# Side-chain substitutions in a minibinder against a DUF1934 protein

The target was a DUF1934 domain-containing protein, of which the sequence used here may represent a single domain. Its binding site lay mainly on β-strands, where aromatic and aliphatic side chains were bordered by polar and charged residues and several loops.

Target sequence: MKIKIKSLDNFKQNYEKLFELEKIINLEEKKEYHYKDEYGNCKIIDKIDSIEIYRHGEINSKQIFKNNKNTSFTYITTKFRGKYEIFTKKFEKENGKIVLEYDIIHSNEIINSINLEIQLINI

Starting binder, a helical design of 90 residues: MKRELLGKVNDLLYIANKEVEKQKSKEDAEEVFKLLNRAVILIFYGAHNKAKVYSVDKFIKFMNSIDAGGWSDEFFEIYEKLKEVNEKLK

Here is the predicted structure of the unmutated complex.
Amino acid sequence: MKIKIKSLDNFKQNYEKLFELEKIINLEEKKEYHYKDEYGNCKIIDKIDSIEIYRHGEINSKQIFKNNKNTSFTYITTKFRGKYEIFTKKFEKENGKIVLEYDIIHSNEIINSINLEIQLINI
Amino acid sequence: MKRELLGKVNDLLYIANKEVEKQKSKEDAEEVFKLLNRAVILIFYGAHNKAKVYSVDKFIKFMNSIDAGGWSDEFFEIYEKLKEVNEKLK
């Protein structure tokens, strides 16, 4: 089973990659999808009212998404710690597909806006 | 290369945080931080070297447009390395 990560930002940057799922955890209150990308070990936590995305490796990051709310995005390396805000404008889930539209905010300014699709692929 | 580019941006942010209190122009220092933080996000999320290079080019253009004499030799050492890595990706 694979996971497809597809995004488009305000600078017309397209990202689309397909990753092998290393592990799926299904619990009553959440689902977890574990895979590796170019920055390290990735974990997506799919909860009823939120999505959380974690990376652990050379870059450690945490992104929280909740519909119509300001949430946190932390970015940590050995030399730098960045804190940003996320405002999620669109939060949709259907049949193994998650769609998020969100702004990334720093110092009260939107520095990028992302359309993100996360989809499970049974191949 | 994209890891190297992101690494130099992170190094500059580290040095800039140590030197911000010495800067005469608060407005210029704020813009430096805005542009470097934007570069972090665009490099971290970016799929194409062209878009990553663009974010760093905007920072370089700003630095060329101001009196940057308040930043240290340590800052400019890393700044020159950033420019070199950015050129290799073009």

All structures and outcomes were computed, and none was checked by experiment. Each mutant was made from, and compared with, the best design so far, called the template.

## Helix 2 and the following loop

The substitution Ile41Leu changed a residue on binder helix 2 that nestled among target Phe73, Tyr84, Ile104 and Ile111. Computed binding went down, and the starting design remained the template. The mutant had no reliable bound model, but because leucine and isoleucine differ only in where they branch, the result suggested that this hydrophobic patch was sensitive to shape.

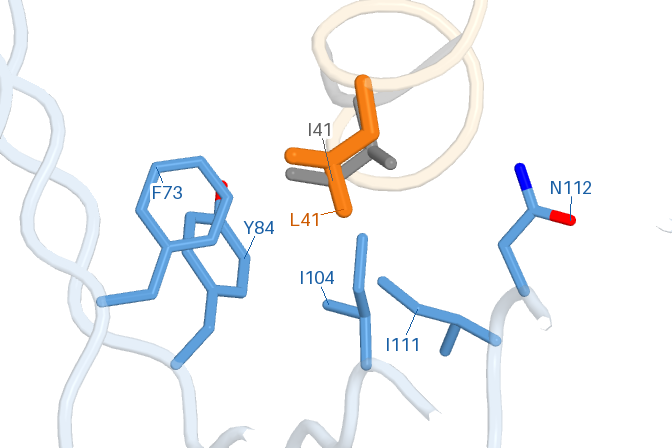
Ile41Leu, with the old side chain in gray, the new one in orange, and target Phe73, Tyr84, Ile104 and Ile111 in blue. Each close-up shows one of several predicted models, with close polar atoms joined by dashes; the text follows the consensus of the predictions, so the two can differ.

In the loop after helix 2, His48Tyr replaced a histidine that only grazed target Gln13 and Asn14. This mutant was expected to be a weaker binder. Its placement was uncertain, although one possibility was that the loop had little room for a larger ring.

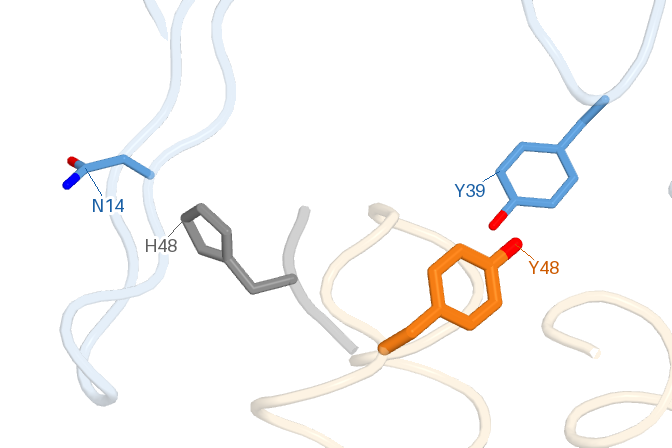
His48Tyr laid onto the template's pose, near target Asn14 and Tyr39.

Lys34Glu reversed the charge of a helix 2 residue that formed a salt bridge with target Glu109. Computed binding fell. No dependable complex emerged, but an attraction had probably become a repulsion between two carboxylates.

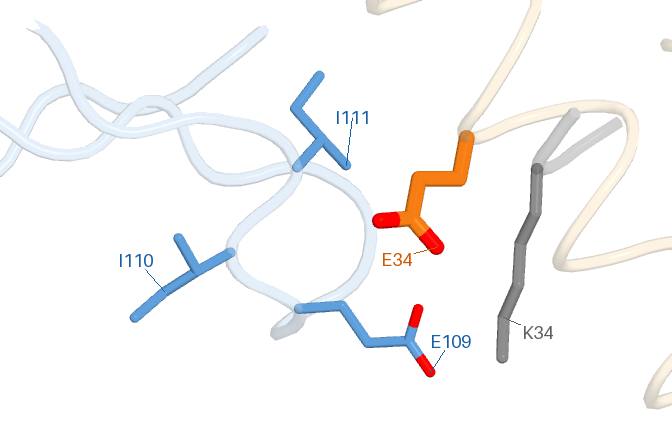
Lys34Glu beside target Glu109, Ile110 and Ile111.

Ile41Arg put a long, positive side chain in place of the isoleucine that touched target Phe73, Tyr84, Ile104 and Ile111. The result was a large drop in computed binding. The new contacts could not be assigned, and the likely cost was that of burying a charge among nonpolar groups.

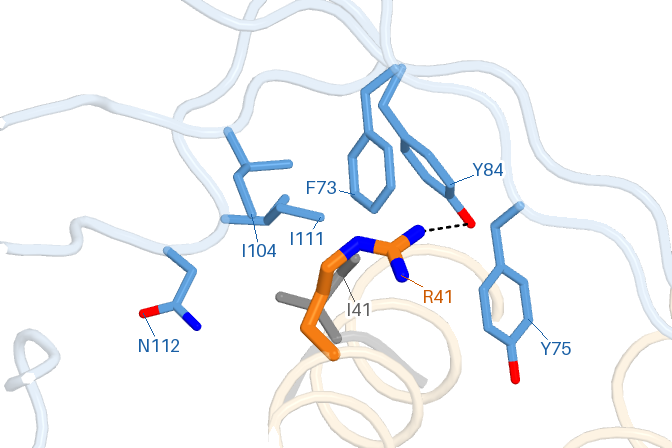
Ile41Arg among target Phe73, Tyr75, Tyr84, Ile104 and Ile111.

The neighboring binder residue, which rested against target Phe11, was changed by Leu42Tyr. A weaker binder was predicted. With no trustworthy model of the complex, crowding by the larger, more rigid ring was only a plausible explanation.

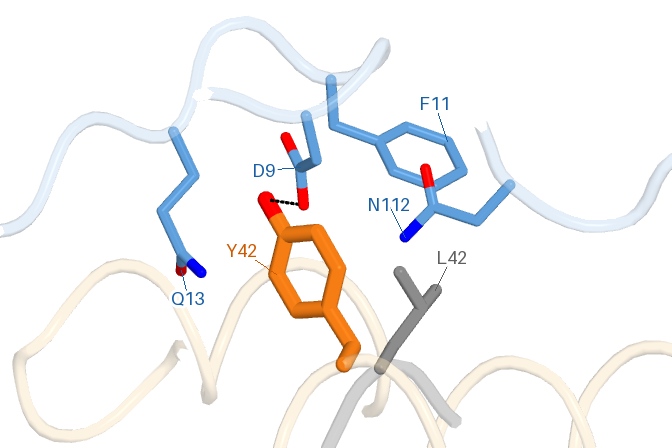
Leu42Tyr with target Asp9, Phe11, Gln13 and Asn112.

Arg38Trp replaced a helix 2 arginine that lay against target Ile111 and hydrogen-bonded to its backbone. Computed binding was essentially unchanged, so the substitution was not kept. Tryptophan contacted target Glu109 and Ile111, while binder Asn10 lost contact with target Phe80. The broad indole surface may have made up for the missing hydrogen bond.

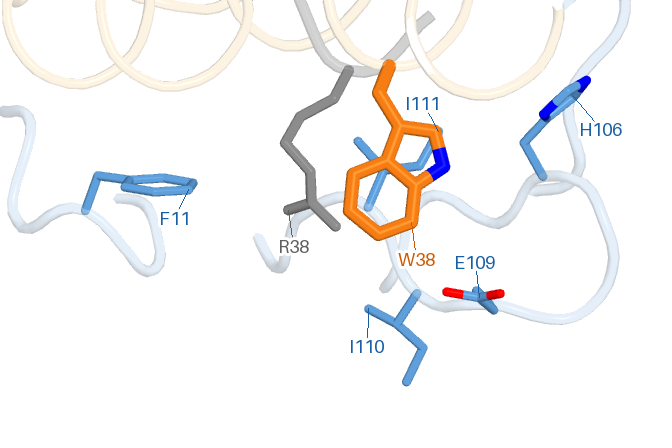
Arg38Trp near target His106, Glu109 and Ile111.

Binder Asn37, also on helix 2, hydrogen-bonded to target Tyr84 and touched both that ring and His106. With Asn37Asp, computed binding went down. The bound arrangement was unresolved, but the short aspartate may have held its charge too close to the aromatic surface to stay well hydrated.

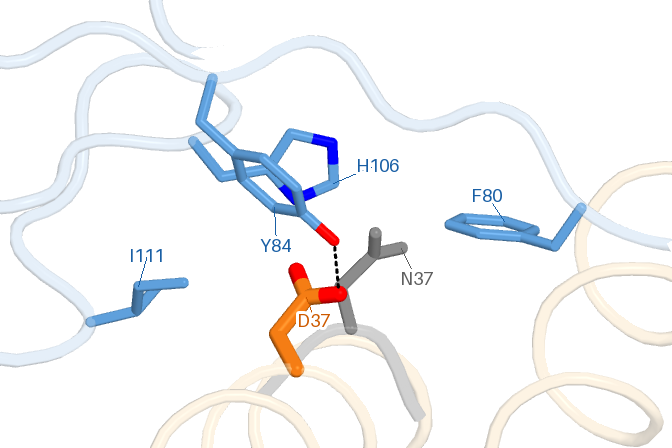
Asn37Asp with target Phe80, Tyr84, His106 and Ile111.

Ile41Met presented an unbranched hydrophobic chain to the isoleucine's partners, target Phe73, Tyr84, Ile104 and Ile111. The mutant was expected to bind more weakly. It could not be placed with confidence, but the outcome again implied that hydrophobicity was insufficient without the compact, β-branched shape.

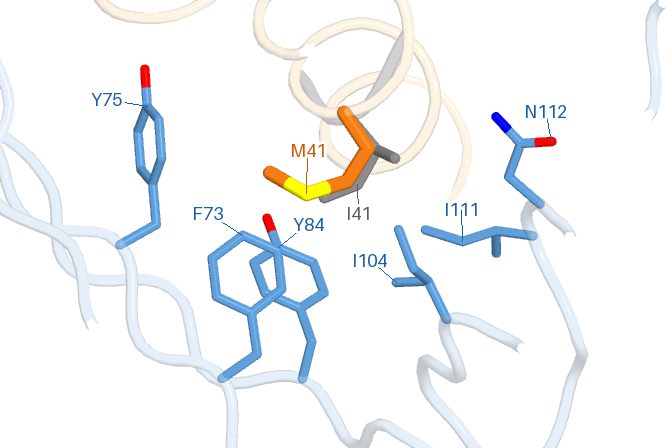
Ile41Met facing target Phe73, Tyr75, Tyr84, Ile104 and Ile111.

Ile41Glu introduced a negative charge where isoleucine met the same four target residues. Computed binding dropped steeply. Although no reliable structure was obtained, the similar result with arginine suggested that the patch could not compensate for stripping water from a charge of either sign.

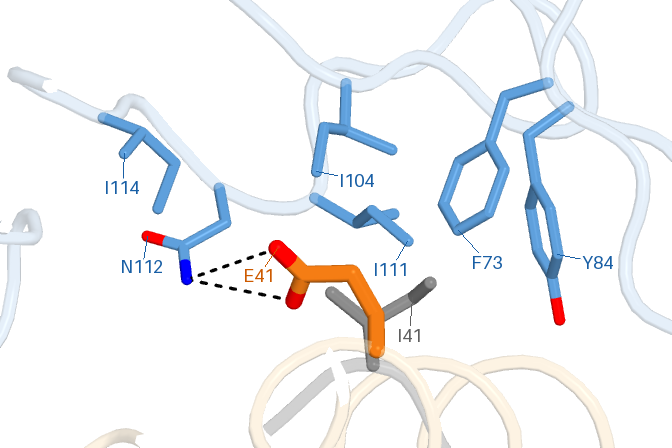
Ile41Glu among target Phe73, Tyr84, Ile104, Ile111 and Ile114.

Asn37Glu exchanged the amide beside target Tyr84 and His106 for a longer, acidic side chain. Computed binding held about level, and the template stayed as it was. Glutamate kept both contacts and the hydrogen bond to Tyr84, and also reached target Phe80, while a few contacts elsewhere came and went. Its extra methylene may have let it position a charge more comfortably than aspartate could.

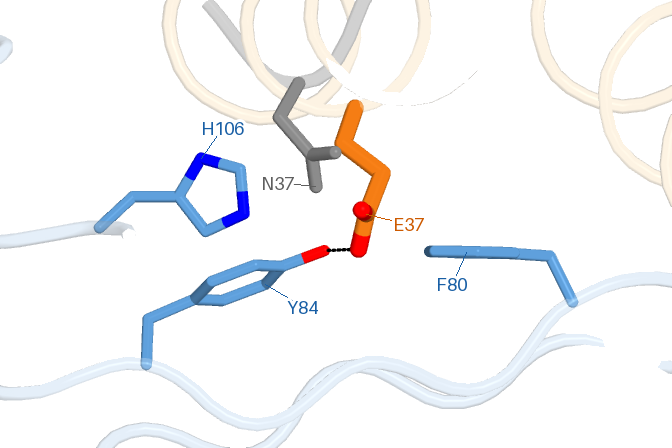
Asn37Glu beside target Phe80, Tyr84 and His106.

In Ile41Trp, the largest aromatic side chain took over the position enclosed by target Phe73, Tyr84, Ile104 and Ile111. A much weaker binder was predicted. The model was too uncertain to show contacts, but the indole probably exceeded the available space.

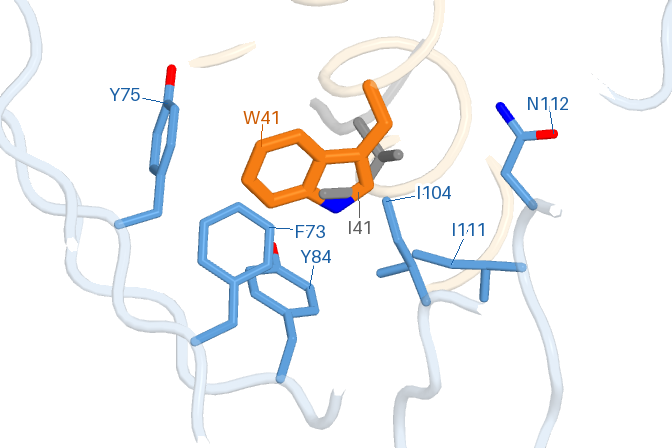
Ile41Trp with target Phe73, Tyr75, Tyr84, Ile104 and Ile111.

Near the end of helix 2, Phe44Asn substituted a small amide for a ring that touched target Tyr39, Arg55, Ile59, Phe73 and Tyr75. Computed binding declined. No convincing bound geometry was found, and the neutral asparagine presumably offered too little in exchange for the ring's packing.

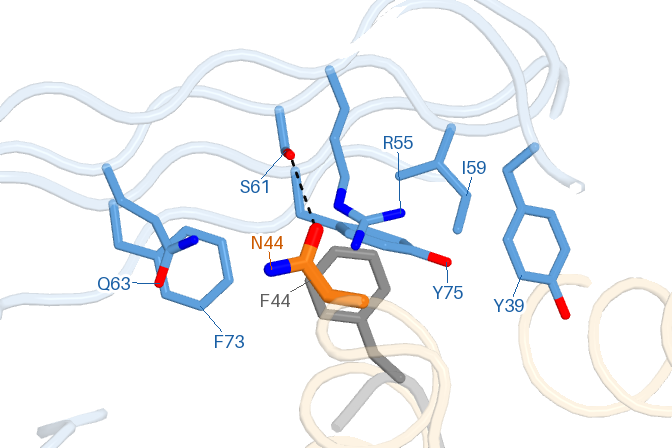
Phe44Asn amid target Tyr39, Arg55, Ile59, Phe73 and Tyr75.

## The flanking helices

On binder helix 3, Tyr54Trp enlarged a ring that leaned on target Phe11. The mutant was expected to bind about as well as the template and was not carried forward. Tryptophan still met Phe11, and binder Lys2 and Tyr45 gained contacts with target Tyr39 and Gln63, respectively. Either aromatic ring apparently served to cover this loop residue.

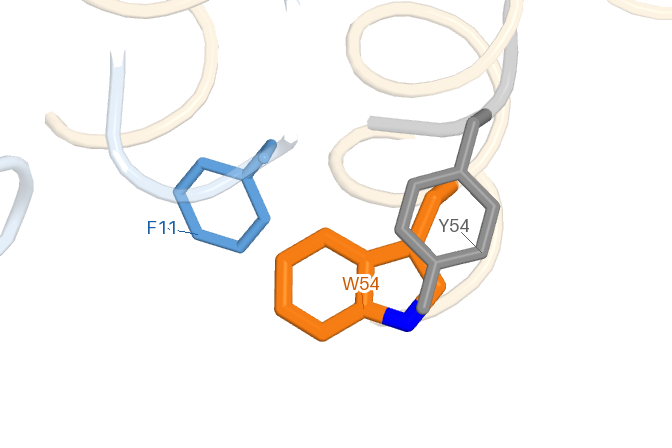
Tyr54Trp next to target Phe11.

On helix 1, Asn10Ile replaced an amide that hydrogen-bonded to target Tyr75 and touched Phe80. Computed binding rose sharply, and this mutant became the template. Isoleucine gave up the hydrogen bond and packed against target Lys79 and Phe80. A nonpolar side chain probably suited the phenyl ring and the lysine's hydrocarbon stem better, since a hydrogen bond at an interface often merely replaces one with water.

Contacts also shifted elsewhere. Binder Lys2 reached target Tyr39, and binder Asn37 touched target Phe80 and bonded to Tyr84 through its own backbone instead of its side chain. The salt bridge from binder Lys34 to target Glu109 disappeared, which suggested that the earlier Lys34Glu result owed more to repulsion than to loss of that bridge.

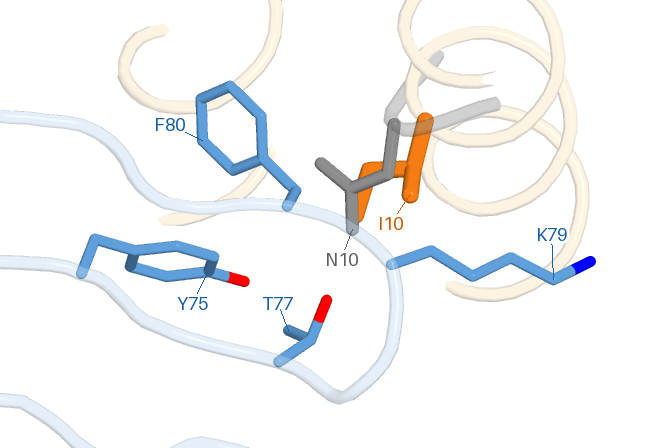
Asn10Ile with target Tyr75, Thr77, Lys79 and Phe80.

## The end of helix 2 and its loop

In the template carrying Ile10, binder Phe44 contacted target Tyr39, Arg55, Ile59 and Tyr75. Phe44Asp exchanged this ring for a short carboxylate. The mutant was expected to be a much stronger binder and became the template. Aspartate formed a salt bridge with Arg55 and a hydrogen bond with Tyr75, against which it also packed. Binder Tyr45 gained packing and a hydrogen bond with target Arg55, although the positive charge of binder Lys2 now lay near that arginine too.

Asparagine, of nearly the same size, had lowered computed binding here, so charge pairing was the likely source of the gain. The comparison was imperfect, however, because the two mutants came from different templates.

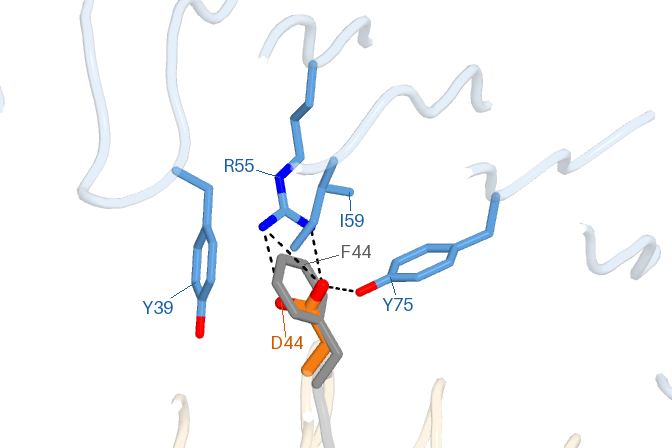
Phe44Asp near target Tyr39, Arg55, Ile59 and Tyr75.

His48Gly removed the loop side chain, which in this template lay against target Gln13. Computed binding went up, and Gly48 joined Ile10 and Asp44 in the template. Glycine itself made only glancing contact with target Asp9 and Gln13, but binder Ala47 now reached target Leu8. Binder Lys2 was no longer close to target Arg55, and binder Tyr45 lost its packing against that residue. A small, flexible residue may have let the loop settle against the target, consistent with the opposite effect of tyrosine.

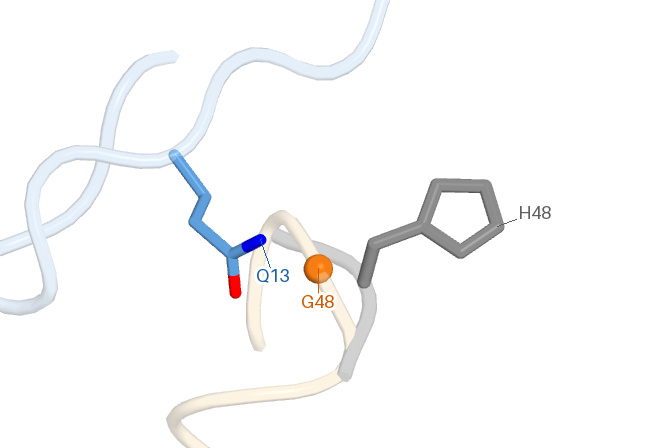
His48Gly beside target Gln13.

## The middle of the helix 2 contact surface

Ile41Ala shortened a side chain that by now touched target Tyr75 as well as Phe73, Tyr84, Ile104 and Ile111. Computed binding fell a long way, and the template was retained. Alanine reached only Tyr84. Binder Tyr45 lost its hydrogen bond to target Ser61 and its contact with Gln63, and binder Arg3 lost contact with target Tyr39, though binder Lys34 regained its salt bridge. A methyl group probably left the hydrophobic patch underfilled.

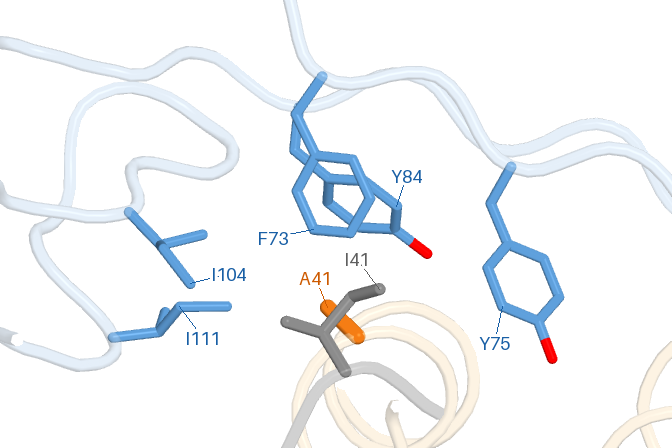
Ile41Ala among target Phe73, Tyr75, Tyr84, Ile104 and Ile111.

Arg38Met replaced an arginine whose role had grown since the starting design. It now hydrogen-bonded to the side chain and backbone of target His106, formed a salt bridge with Glu109, and lay against both residues and Ile111. The mutant was expected to be a far weaker binder and was set aside. Its contacts were uncertain, but methionine could supply neither the charge nor the hydrogen-bond donors. Tryptophan may have been tolerated earlier because it offered more surface, or because this polar network had not yet formed.

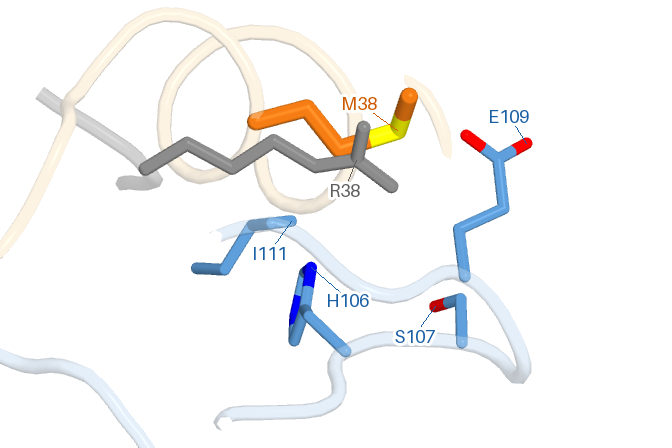
Arg38Met with target His106, Ser107, Glu109 and Ile111.

## The whole interface

The best design combined Asn10Ile, Phe44Asp and His48Gly. Its interface was modelled with confidence, and it was expected to be a much stronger binder than the starting design.

Final sequence: MKRELLGKVIDLLYIANKEVEKQKSKEDAEEVFKLLNRAVILIDYGAGNKAKVYSVDKFIKFMNSIDAGGWSDEFFEIYEKLKEVNEKLK

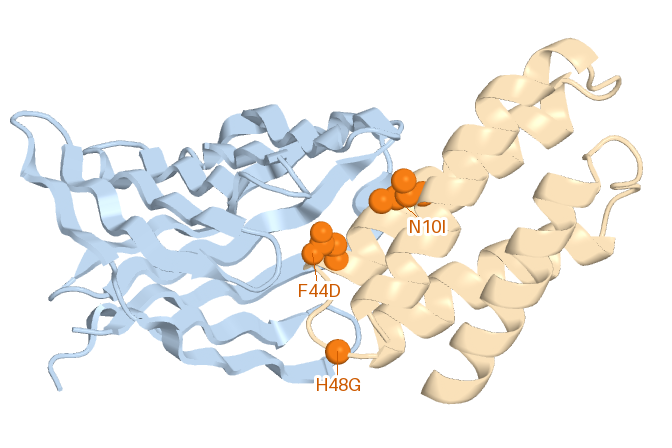
The final complex, with the target in pale blue, the binder in pale orange, and the substitutions Asn10Ile, Phe44Asp and His48Gly marked by orange spheres.

The predictions favored a closely fitted hydrophobic center, with isoleucine at binder position 41 against target Phe73, Tyr75, Tyr84, Ile104 and Ile111. Every replacement tried there lowered computed binding, most severely those that were charged, much larger or much smaller. Around that center, they favored a nonpolar isoleucine at position 10 against target Lys79 and Phe80, aspartate at 44 to pair with target Arg55 and Tyr75, arginine at 38 to engage target His106 and Glu109, and glycine at 48 in the loop.

On the starting template, binder position 37 accepted asparagine or glutamate beside target Tyr84, and position 54 accepted tyrosine or tryptophan against target Phe11. The predictions argued against glutamate at 34 facing target Glu109, the shorter acid aspartate at 37, methionine at 38, neutral asparagine at 44, and a bulky tyrosine at 42 or 48.